# Designing an antibody Fv against DNA polymerase III subunit chi

The site on this target, the chi subunit of bacterial DNA polymerase III, mixes opposite charges at close range. Arginines and acidic residues crowd along a helix and its adjoining loop, with aromatic side chains nearby. Charged groups are well solvated, so a binder has to compensate for the water it strips from them.

Target sequence: MTEVSFHFNVPDRTAYTCRLVRKAHRMGATVVLAGPAPALAHFDRALWTFEDLEFLPHVMLRPGQAIEPRLRATRVWLAQDASEPGHHDVLINLGPDAPAGFESFGKLVEIVSADETERSAARARWRHYATRGYAIQKHEVTA

Starting Fv: VH: QVQLVQSGAEVKKPGASVKVSCKAFGYTDNDYSIHWVRQAPGQGLEWVGWIDMFDGVTNYAQKFQGRVTMTRDTSISTAYMELSRLRSDDTAVYYCARSDVKMRALAIWGQGTMVTVSS VL: DIQMTQSPSSVSASVGDRVTIACRASESISSKLNWYQQRPGKAPQLLIYAASSLHSGVPSRFSGSGSGTDFTLTINSLQPEDFATYYCQQSKSSTRTFGGGTKLEIK

Backbone model:
């Protein structure tokens, strides 16, 4: 059953997410970042420029795009539809809604800034997962 | 239907503290934030901070860090703002307001509480 | 903090006039800009959110425009009840900031 975790009060959601992706990548996990196109474009840039001497190899997958065989070994994927990359280790939600197909992943990660609108939307997602019987781990990020 | 009612006017001496209350009526849950905004006589609006009524998380304007404390009591739907080490330039009307998270705006305002700091 | 600059600080106008008030942010705030009206002796009231969206019950003579750093509030055909002070506020940052205000007075 998918393990769901929330990271609350994140002061820099972009930097925090990039660090989580780097950690998962270094541990050999596959990571799918799923969300709306503007969020994907933002994180595509962030993952390439995250730190001056370090960037994370990743593929941005357009909706319905065929995956070239040489890219299938890539471990970090950005997609609007989380099911399309075909990887199931870690899903990071970049959008306001619960990502469709999250049930097929080993882990779902929710990253919530201190923004009051993001916090309110995250509570709605928390209730969605809780009512479906998922155990949820809460991580409060300290400054 | 929904309204915010604040505590009455306060007169304080320099160096004292004041605690203003803001009671919410017509709400069915605690999934909202209360913002505090002050206005000195003849001056503009100045944002002080907010408190999330759900879990009590706060965010303060840098100017007030270390002097302001916001708390809440969810059993009576009440937010509090305490300002310590008062000075004469803290004399102002203090408003509470509820944010609407979709609008990202302060849609509902309390009536204001006059705090006068004088020797 | 994101600084908000309003202009003019005051304006005199007559009933029926069209008035435009400007607000500038120190950095891009997208469309996350609100306008409030404050009548003398009253609490502020929300007029416009998200730069251009009228709050419920606000007359259609009020309109907002802009994005990025430059925003305007326009009042078409001023009414007697419109003589008040107007404030912009950015809502992009978790730490909100207000403009200095524009007092609209009867000419």
């Amino acid at each position: 059953m998918t393990e769901v975790s929330f990271h609350f009060n994140v002061p820099d959601r972009t930097a925090y997410t990039c660090r989580l992706v780097r950690k998962a990548h270094r541990m050999g996990a596959t990571v799918v970042l799923a969300g709306p196109a503007p969020a994907l474009a933002h994180f595509d840039r962030a993952l390439w420029t995250f730190e001056d001497l370090e960037f994370l190899p990743h593929v941005m997958l357009r909706p319905g795009q065929a995956i070239e065989p040489r890219l299938r070994a890539t471990r970090v994927w950005l997609a609007q539809d989380a099911s399309e990359p075909g990887h199931h280790d870690v899903l990071i939600n970049l959008g306001p809604d619960a990502p469709a197909g999250f049930e097929s992943f080993g882990k779902l990660v929710e990253i919530v800034s201190a923004d009051e609108t993001e916090r309110s939307a995250a509570r709605a997602r928390w209730r969605h997962y809780a009512t479906r019987g998922y155990a949820i781990q809460k991580h409060e990020v300290t400054a | 239907q929904v309204q915010l009612v604040q505590s009455g006017a306060e007169v304080k001496k320099p160096g004292a503290s004041v605690k203003v209350s803001c009671k919410a009526f017509g709400y069915t849950d605690n999934d909202y934030s209360i913002h505090w905004v002050r206005q000195a006589p003849g001056q503009g609006l100045e944002w002080v901070g907010w408190i999330d009524m759900f879990d009590g998380v706060t965010n303060y304007a840098q100017k007030f860090q270390g002097r302001v404390t916001m708390t809440r009591d969810t059993s009576i739907s009440t937010a509090y703002m305490e300002l310590s080490r008062l000075r004469s330039d803290d004399t102002a009307v203090y408003y509470c307001a509820r944010s609407d998270v979709k609008m990202r705006a302060l849609a509902i305002w309390g009536q204001g509480t006059m705090v006068t700091v004088s020797s | 903090d994101i600084q908000m600059t309003q202009s003019p600080s005051s304006v005199s106008a007559s009933v029926g006039d069209r008035v435009t008030i400007a607000c500038r942010a120190s950095e891009s705030i997208s469309s996350k800009l609100n306008w409030y009206q404050q009548r003398p002796g009253k609490a502020p009231q929300l007029l416009i959110y998200a730069a251009s969206s009228l709050h419920s019950g606000v007359p259609s003579r009020f309109s907002g425009s802009g994005s990025g750093t430059d925003f305007t509030l326009t009042i078409n055909s001023l009414q007697p009840e419109d003589f008040a002070t107007y404030y912009c506020q950015q809502s992009k940052s978790s730490t909100r900031t207000f403009g200095g205000g524009t007092k609209l007075e009867i000419k």

All structures and binding effects here are computed, and however plausible, they remain unmeasured predictions. Binder residues are marked VH or VL, and unmarked residues belong to the target. Numbering is sequential along each chain and follows no antibody scheme.

In the starting design, VH Asp31, VH Asp52 and VH Asp55 form salt bridges to the basic patch of Arg119 and Arg123, while VH Phe54 lies against Arg123. On the acidic side, VH Arg104 pairs with Asp115 and VL Arg96 with Glu116, which also accepts hydrogen bonds from VH His35 and VH Ser99.

## Step 1: VH Gly56→Asp

With VH Gly56→Asp, predicted binding is far looser than in the starting design. This CDR-H2 glycine makes no lasting contact with the target, and the variant cannot be placed reliably, so contacts do not explain the loss. The loop may need glycine's flexibility, or may tolerate another carboxylate poorly beside VH Asp55. The substitution is dropped.

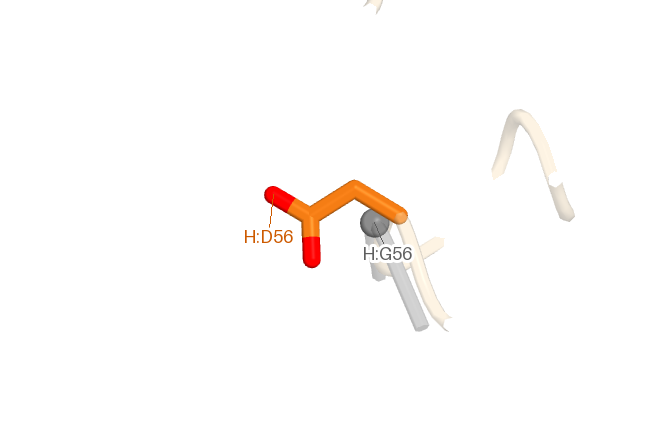
VH Gly56→Asp, with no target residue near enough to draw; close-ups show the old side chain in gray, the new one in orange and target residues in blue. Only one of the repeated predictions is pictured each time, with dashes for its possible hydrogen bonds; the text follows the consensus of the predictions, so the two can differ.

## Step 2: VH Gly56→Asp and VH Ser99→Leu

Engineered into the starting design, VH Gly56→Asp and VH Ser99→Leu are predicted to loosen binding greatly. Leucine cannot make the hydrogen bond that VH Ser99 in CDR-H3 donates to Glu116, and no dependable binding mode emerges. Since VH Asp56 alone gives a similar result, this says little about the leucine. Neither is carried forward.

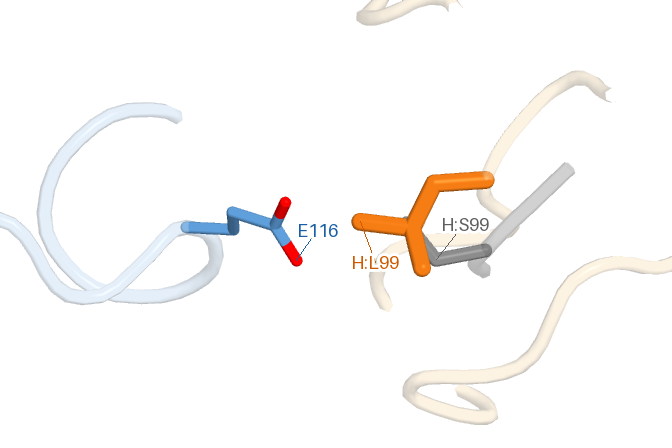
VH Ser99→Leu beside target Glu116.

## Step 3: VH Phe54→Asn and VH Val101→Asp

For VH Phe54→Asn with VH Val101→Asp, the model expects binding to fall sharply. Originally, VH Phe54 in CDR-H2 rests on Arg123, while VH Val101 in CDR-H3 touches Thr117 and Ser120 and hydrogen-bonds to Thr117 through the backbone. The variant has no convincing placement. Lost nonpolar packing and a new negative charge near Glu116 could both contribute, but their effects cannot be separated. The starting design stays.

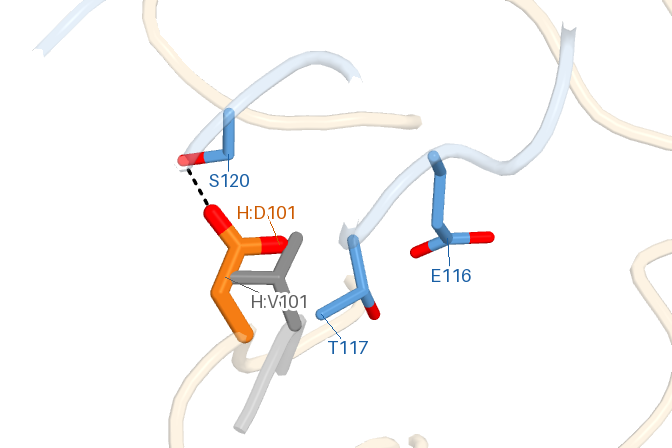
VH Val101→Asp with target Glu116, Thr117 and Ser120.

## Step 4: VH Ser99→Leu and VL Ser93→Lys

With VH Ser99→Leu and VL Ser93→Lys, predicted binding is about on par with the best design so far. VH Leu99 trades serine's hydrogen bond for packing against Glu116, and VH Arg104 gains packing and a salt bridge there. However, VH His35 loses its hydrogen bond to Glu116 and VH Val101 lets go of Thr117, so gains and losses may cancel. VL position 93, in CDR-L3, has no stable contact as either residue. The pair is not kept.

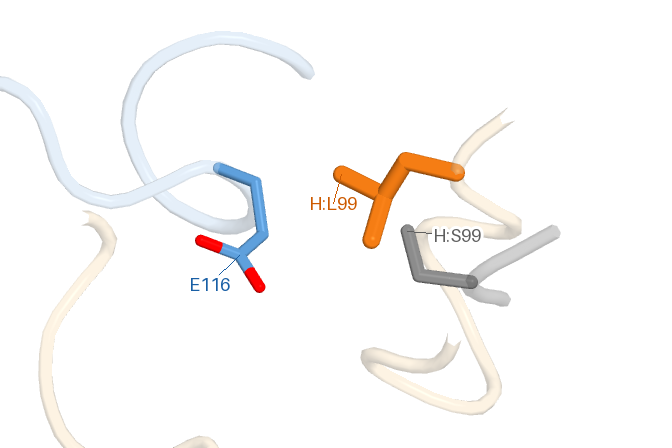
VH Ser99→Leu and target Glu116.

## Step 5: VH Asp31→Leu and VH Ser99→Thr

Introduced together, VH Asp31→Leu and VH Ser99→Thr greatly weaken computed binding. The first removes the CDR-H1 carboxylate that pairs with Arg123. The second keeps a hydroxyl where serine bonds to Glu116, but adds a methyl branch. The lost salt bridge is a plausible cause, although the complex is too uncertain to inspect and neither substitution is isolated. Both are discarded.

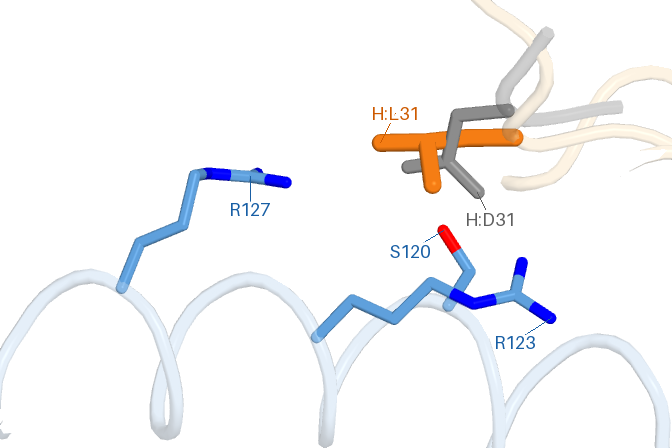
VH Asp31→Leu, overlaid on the earlier design's pose, with target Ser120, Arg123 and Arg127.

## Step 6: VH Ser33→Asp and VH Asp55→Leu

For VH Ser33→Asp with VH Asp55→Leu, the model expects binding to rise sharply. In CDR-H1, VH Ser33 only grazes Glu116, whereas aspartate forms salt bridges with Arg119 and Arg123, at the price of lying near Glu116's negative charge. In CDR-H2, VH Leu55 gives up the old salt bridge to Arg119, nestles against Phe8, Arg123 and Trp126, and makes a backbone hydrogen bond to Lys138.

Nearby, VH Asp31 now reaches Arg127 and VH Trp50 meets Ala114, although the hydrogen bonds from VH His35 and VH Val101 are lost. The substitutions appear complementary, with one taking over charge pairing as the other covers aromatic surface, but neither can be credited alone. This becomes the best design so far.

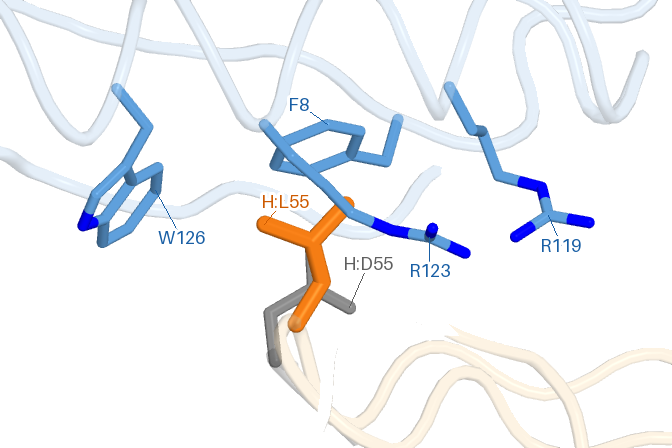
VH Asp55→Leu, with the old binder overlaid on the new pose, among target Phe8, Arg119, Arg123 and Trp126.

## Step 7: VH Val57→Met and VH Ser99→Glu

With VH Val57→Met and VH Ser99→Glu, the binder is predicted to be far looser than the best design so far. VH Val57 in CDR-H2 now sits against Phe8 and Glu140, and VH Ser99 only brushes Glu116. The variant yields no trustworthy complex. Glutamate may repel Glu116, and the longer methionine may not fit the valine's space. Neither is retained.

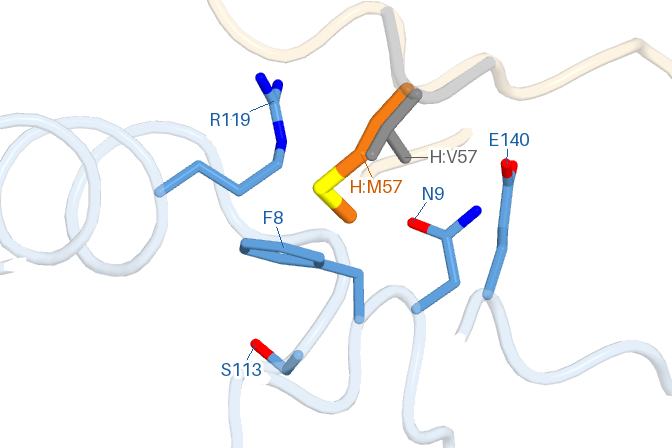
VH Val57→Met, overlaid on the earlier design's pose, with target Phe8, Asn9, Ser113, Arg119 and Glu140.

## Step 8: VL Ser94→Pro

Engineered into the best design so far, VL Ser94→Pro roughly preserves predicted binding. Both residues lie against Ala114, which suggests that this CDR-L3 contact needs a compact side chain more than a hydroxyl. Serine stays.

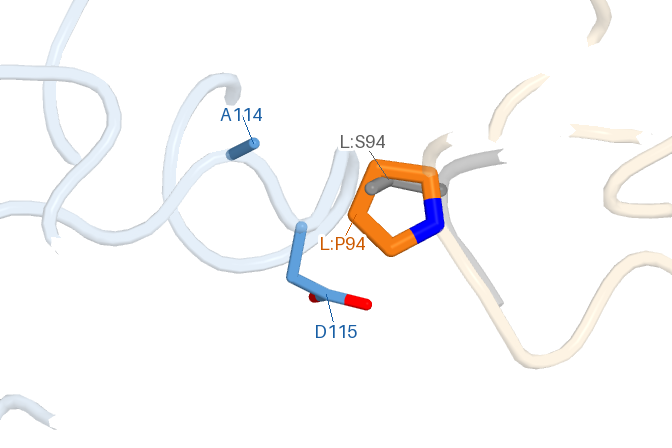
VL Ser94→Pro beside target Ala114 and Asp115.

## Step 9: VH Phe54→Ser

For VH Phe54→Ser, the model expects binding to fall steeply. The phenyl ring lies against Arg123 and Trp126, and with serine the Fv has no reliable placement. An aromatic face suits both arginine and tryptophan, and serine is probably too small and polar to replace it. Here the loss traces to a single substitution, which is dropped.

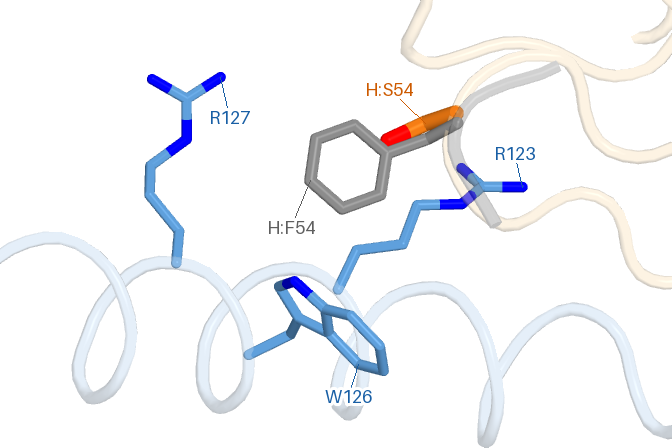
VH Phe54→Ser, overlaid on the earlier design's pose, with target Arg123, Trp126 and Arg127.

## Step 10: VH Thr58→Asn

With VH Thr58→Asn, computed binding is about level with the best design so far. This CDR-H2 position keeps its backbone hydrogen bond to Asn9 and loses the one to Glu140. Contact through the backbone may explain why the side chain matters little. Threonine stays.

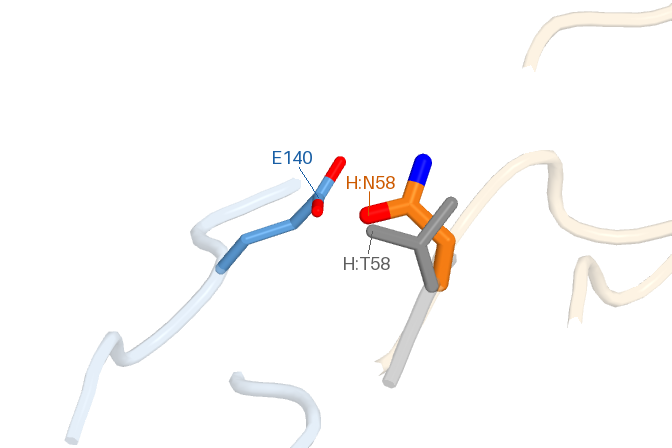
VH Thr58→Asn beside target Glu140.

## Step 11: VH Phe54→Glu and VH Val57→Tyr

Built into the best design so far, VH Phe54→Glu and VH Val57→Tyr loosen predicted binding. The old side chains cover Arg123, Trp126, Phe8 and Glu140, but the variant sits differently on the target. VH Glu54 pairs with Arg22, while VH Tyr57 touches His7, His139 and Val141 and hydrogen-bonds to Lys23. These new contacts apparently do not make up for the arrangement they replace, and the pair is set aside.

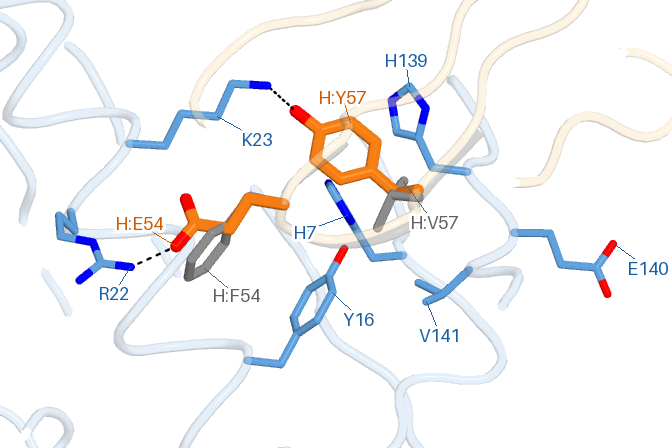
VH Phe54→Glu and VH Val57→Tyr, with the old binder overlaid on the new pose, near target His7, Arg22, Lys23, His139 and Val141.

## Step 12: VH Ser99→Leu

For VH Ser99→Leu alone, the model expects binding to rise. Leucine presses against Glu116, which serine scarcely reaches, and VH Arg104 gains a salt bridge to that glutamate. The close approach of like charges between VH Asp33 and Glu116 disappears, as does the backbone hydrogen bond from VH Thr58 to Glu140.

Relief of that repulsion may explain the contrast with step 4, where there is no VH Asp33, although that variant also carries VL Lys93. The leucine joins the best design so far.

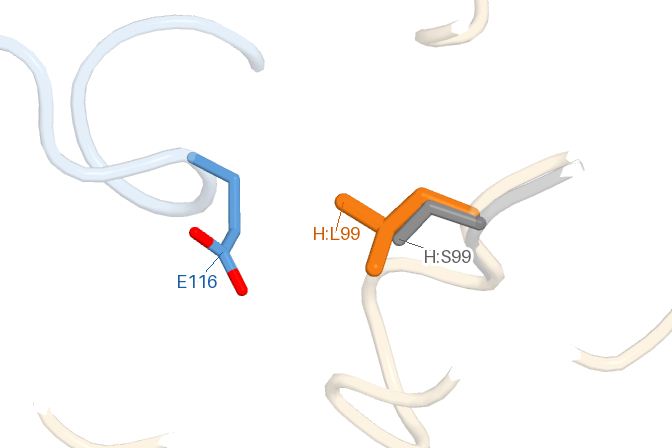
VH Ser99→Leu next to target Glu116.

## Step 13: VH Phe54→Asp and VH Gly56→Tyr

With VH Phe54→Asp and VH Gly56→Tyr, predicted binding is far looser than in the best design so far. The phenyl ring spans Arg123, Trp126 and Arg127, whereas aspartate touches only Arg123 and forms no salt bridge. VH Tyr56 makes a backbone hydrogen bond to Lys138, which glycine merely skims, but CDR-H3 loses packing on Ser120 and Glu116. Given step 9, the missing ring is a likely cause, though the tyrosine may contribute. Both are dropped.

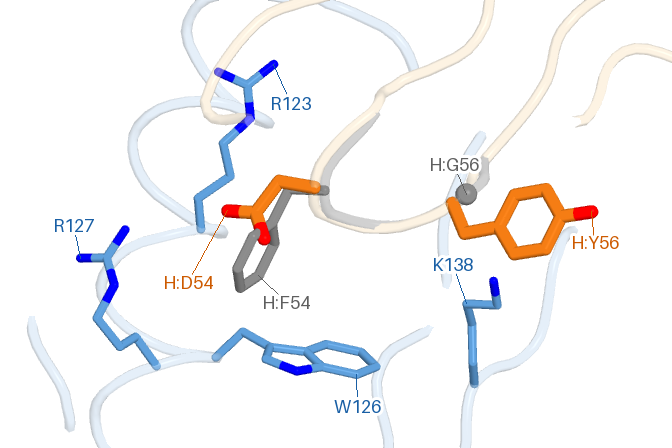
VH Phe54→Asp and VH Gly56→Tyr with target Arg123, Trp126, Arg127 and Lys138.

## Step 14: VH Arg104→Asn and VL Ser91→Ala

Engineered into the best design so far, VH Arg104→Asn and VL Ser91→Ala greatly loosen modelled binding. The CDR-H3 arginine pairs with Asp115 and Glu116 and hydrogen-bonds to Thr117, while the shorter, neutral asparagine hardly reaches Glu116. VH Asp33 again lies close to that glutamate. In CDR-L3, alanine loses only the faint contact of VL Ser91 with Glu116, so the arginine probably matters more, though it is not tested alone. Neither substitution is kept.

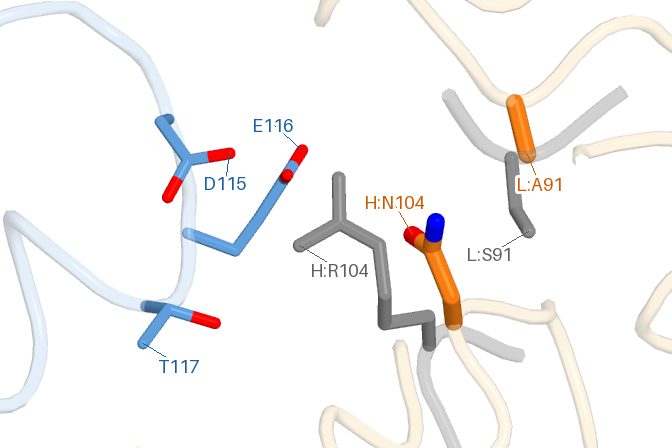
VH Arg104→Asn and VL Ser91→Ala with target Asp115, Glu116 and Thr117.

## The resulting design

The overall best design carries VH Ser33→Asp, VH Asp55→Leu and VH Ser99→Leu, with VL unchanged. It is predicted to bind far better than the start, and its interface is modelled with confidence.

Final Fv: VH: QVQLVQSGAEVKKPGASVKVSCKAFGYTDNDYDIHWVRQAPGQGLEWVGWIDMFLGVTNYAQKFQGRVTMTRDTSISTAYMELSRLRSDDTAVYYCARLDVKMRALAIWGQGTMVTVSS VL: DIQMTQSPSSVSASVGDRVTIACRASESISSKLNWYQQRPGKAPQLLIYAASSLHSGVPSRFSGSGSGTDFTLTINSLQPEDFATYYCQQSKSSTRTFGGGTKLEIK

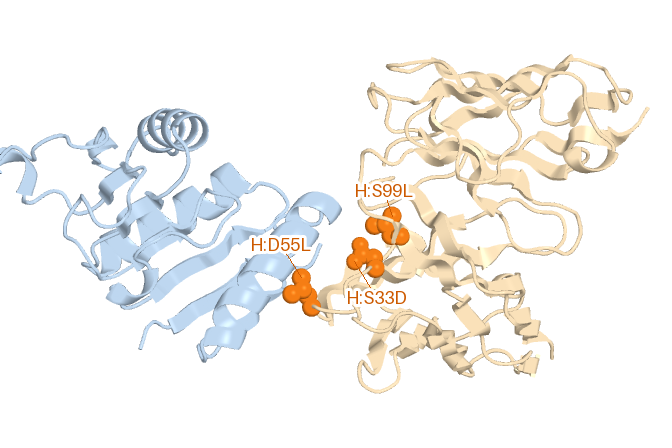
The whole final complex, with the target in pale blue, the binder in pale orange and side chains that differ from the start as orange spheres.

## What this target wants from a binder

The predictions favor carboxylates at VH positions 31, 33 and 52, facing the patch of Arg119, Arg123 and Arg127. Beside them they favor a nonpolar CDR-H2 surface, with an aromatic ring at VH 54 against Trp126 and its neighboring arginines, leucine at VH 55 against Phe8 and Trp126, and valine at VH 57 against Phe8.

For the acidic patch of Asp115 and Glu116, the favored design has arginines at VH 104 and VL 96. Leucine at VH 99 improves predicted binding once VH Asp33 and VH Leu55 are present. VH 58 and VL 94 tolerate the substitutions tried.

The clearest things to avoid, each shown by a single substitution, are losing the ring at VH 54 and placing aspartate at VH 56. Paired substitutions also argue, less directly, against removing the charge at VH 31 or VH 104 and against adding acids near Glu116 at VH 99 or VH 101. Despite the site's arginines, the predictions favor negative charge only where it can pair with them without displacing nonpolar packing.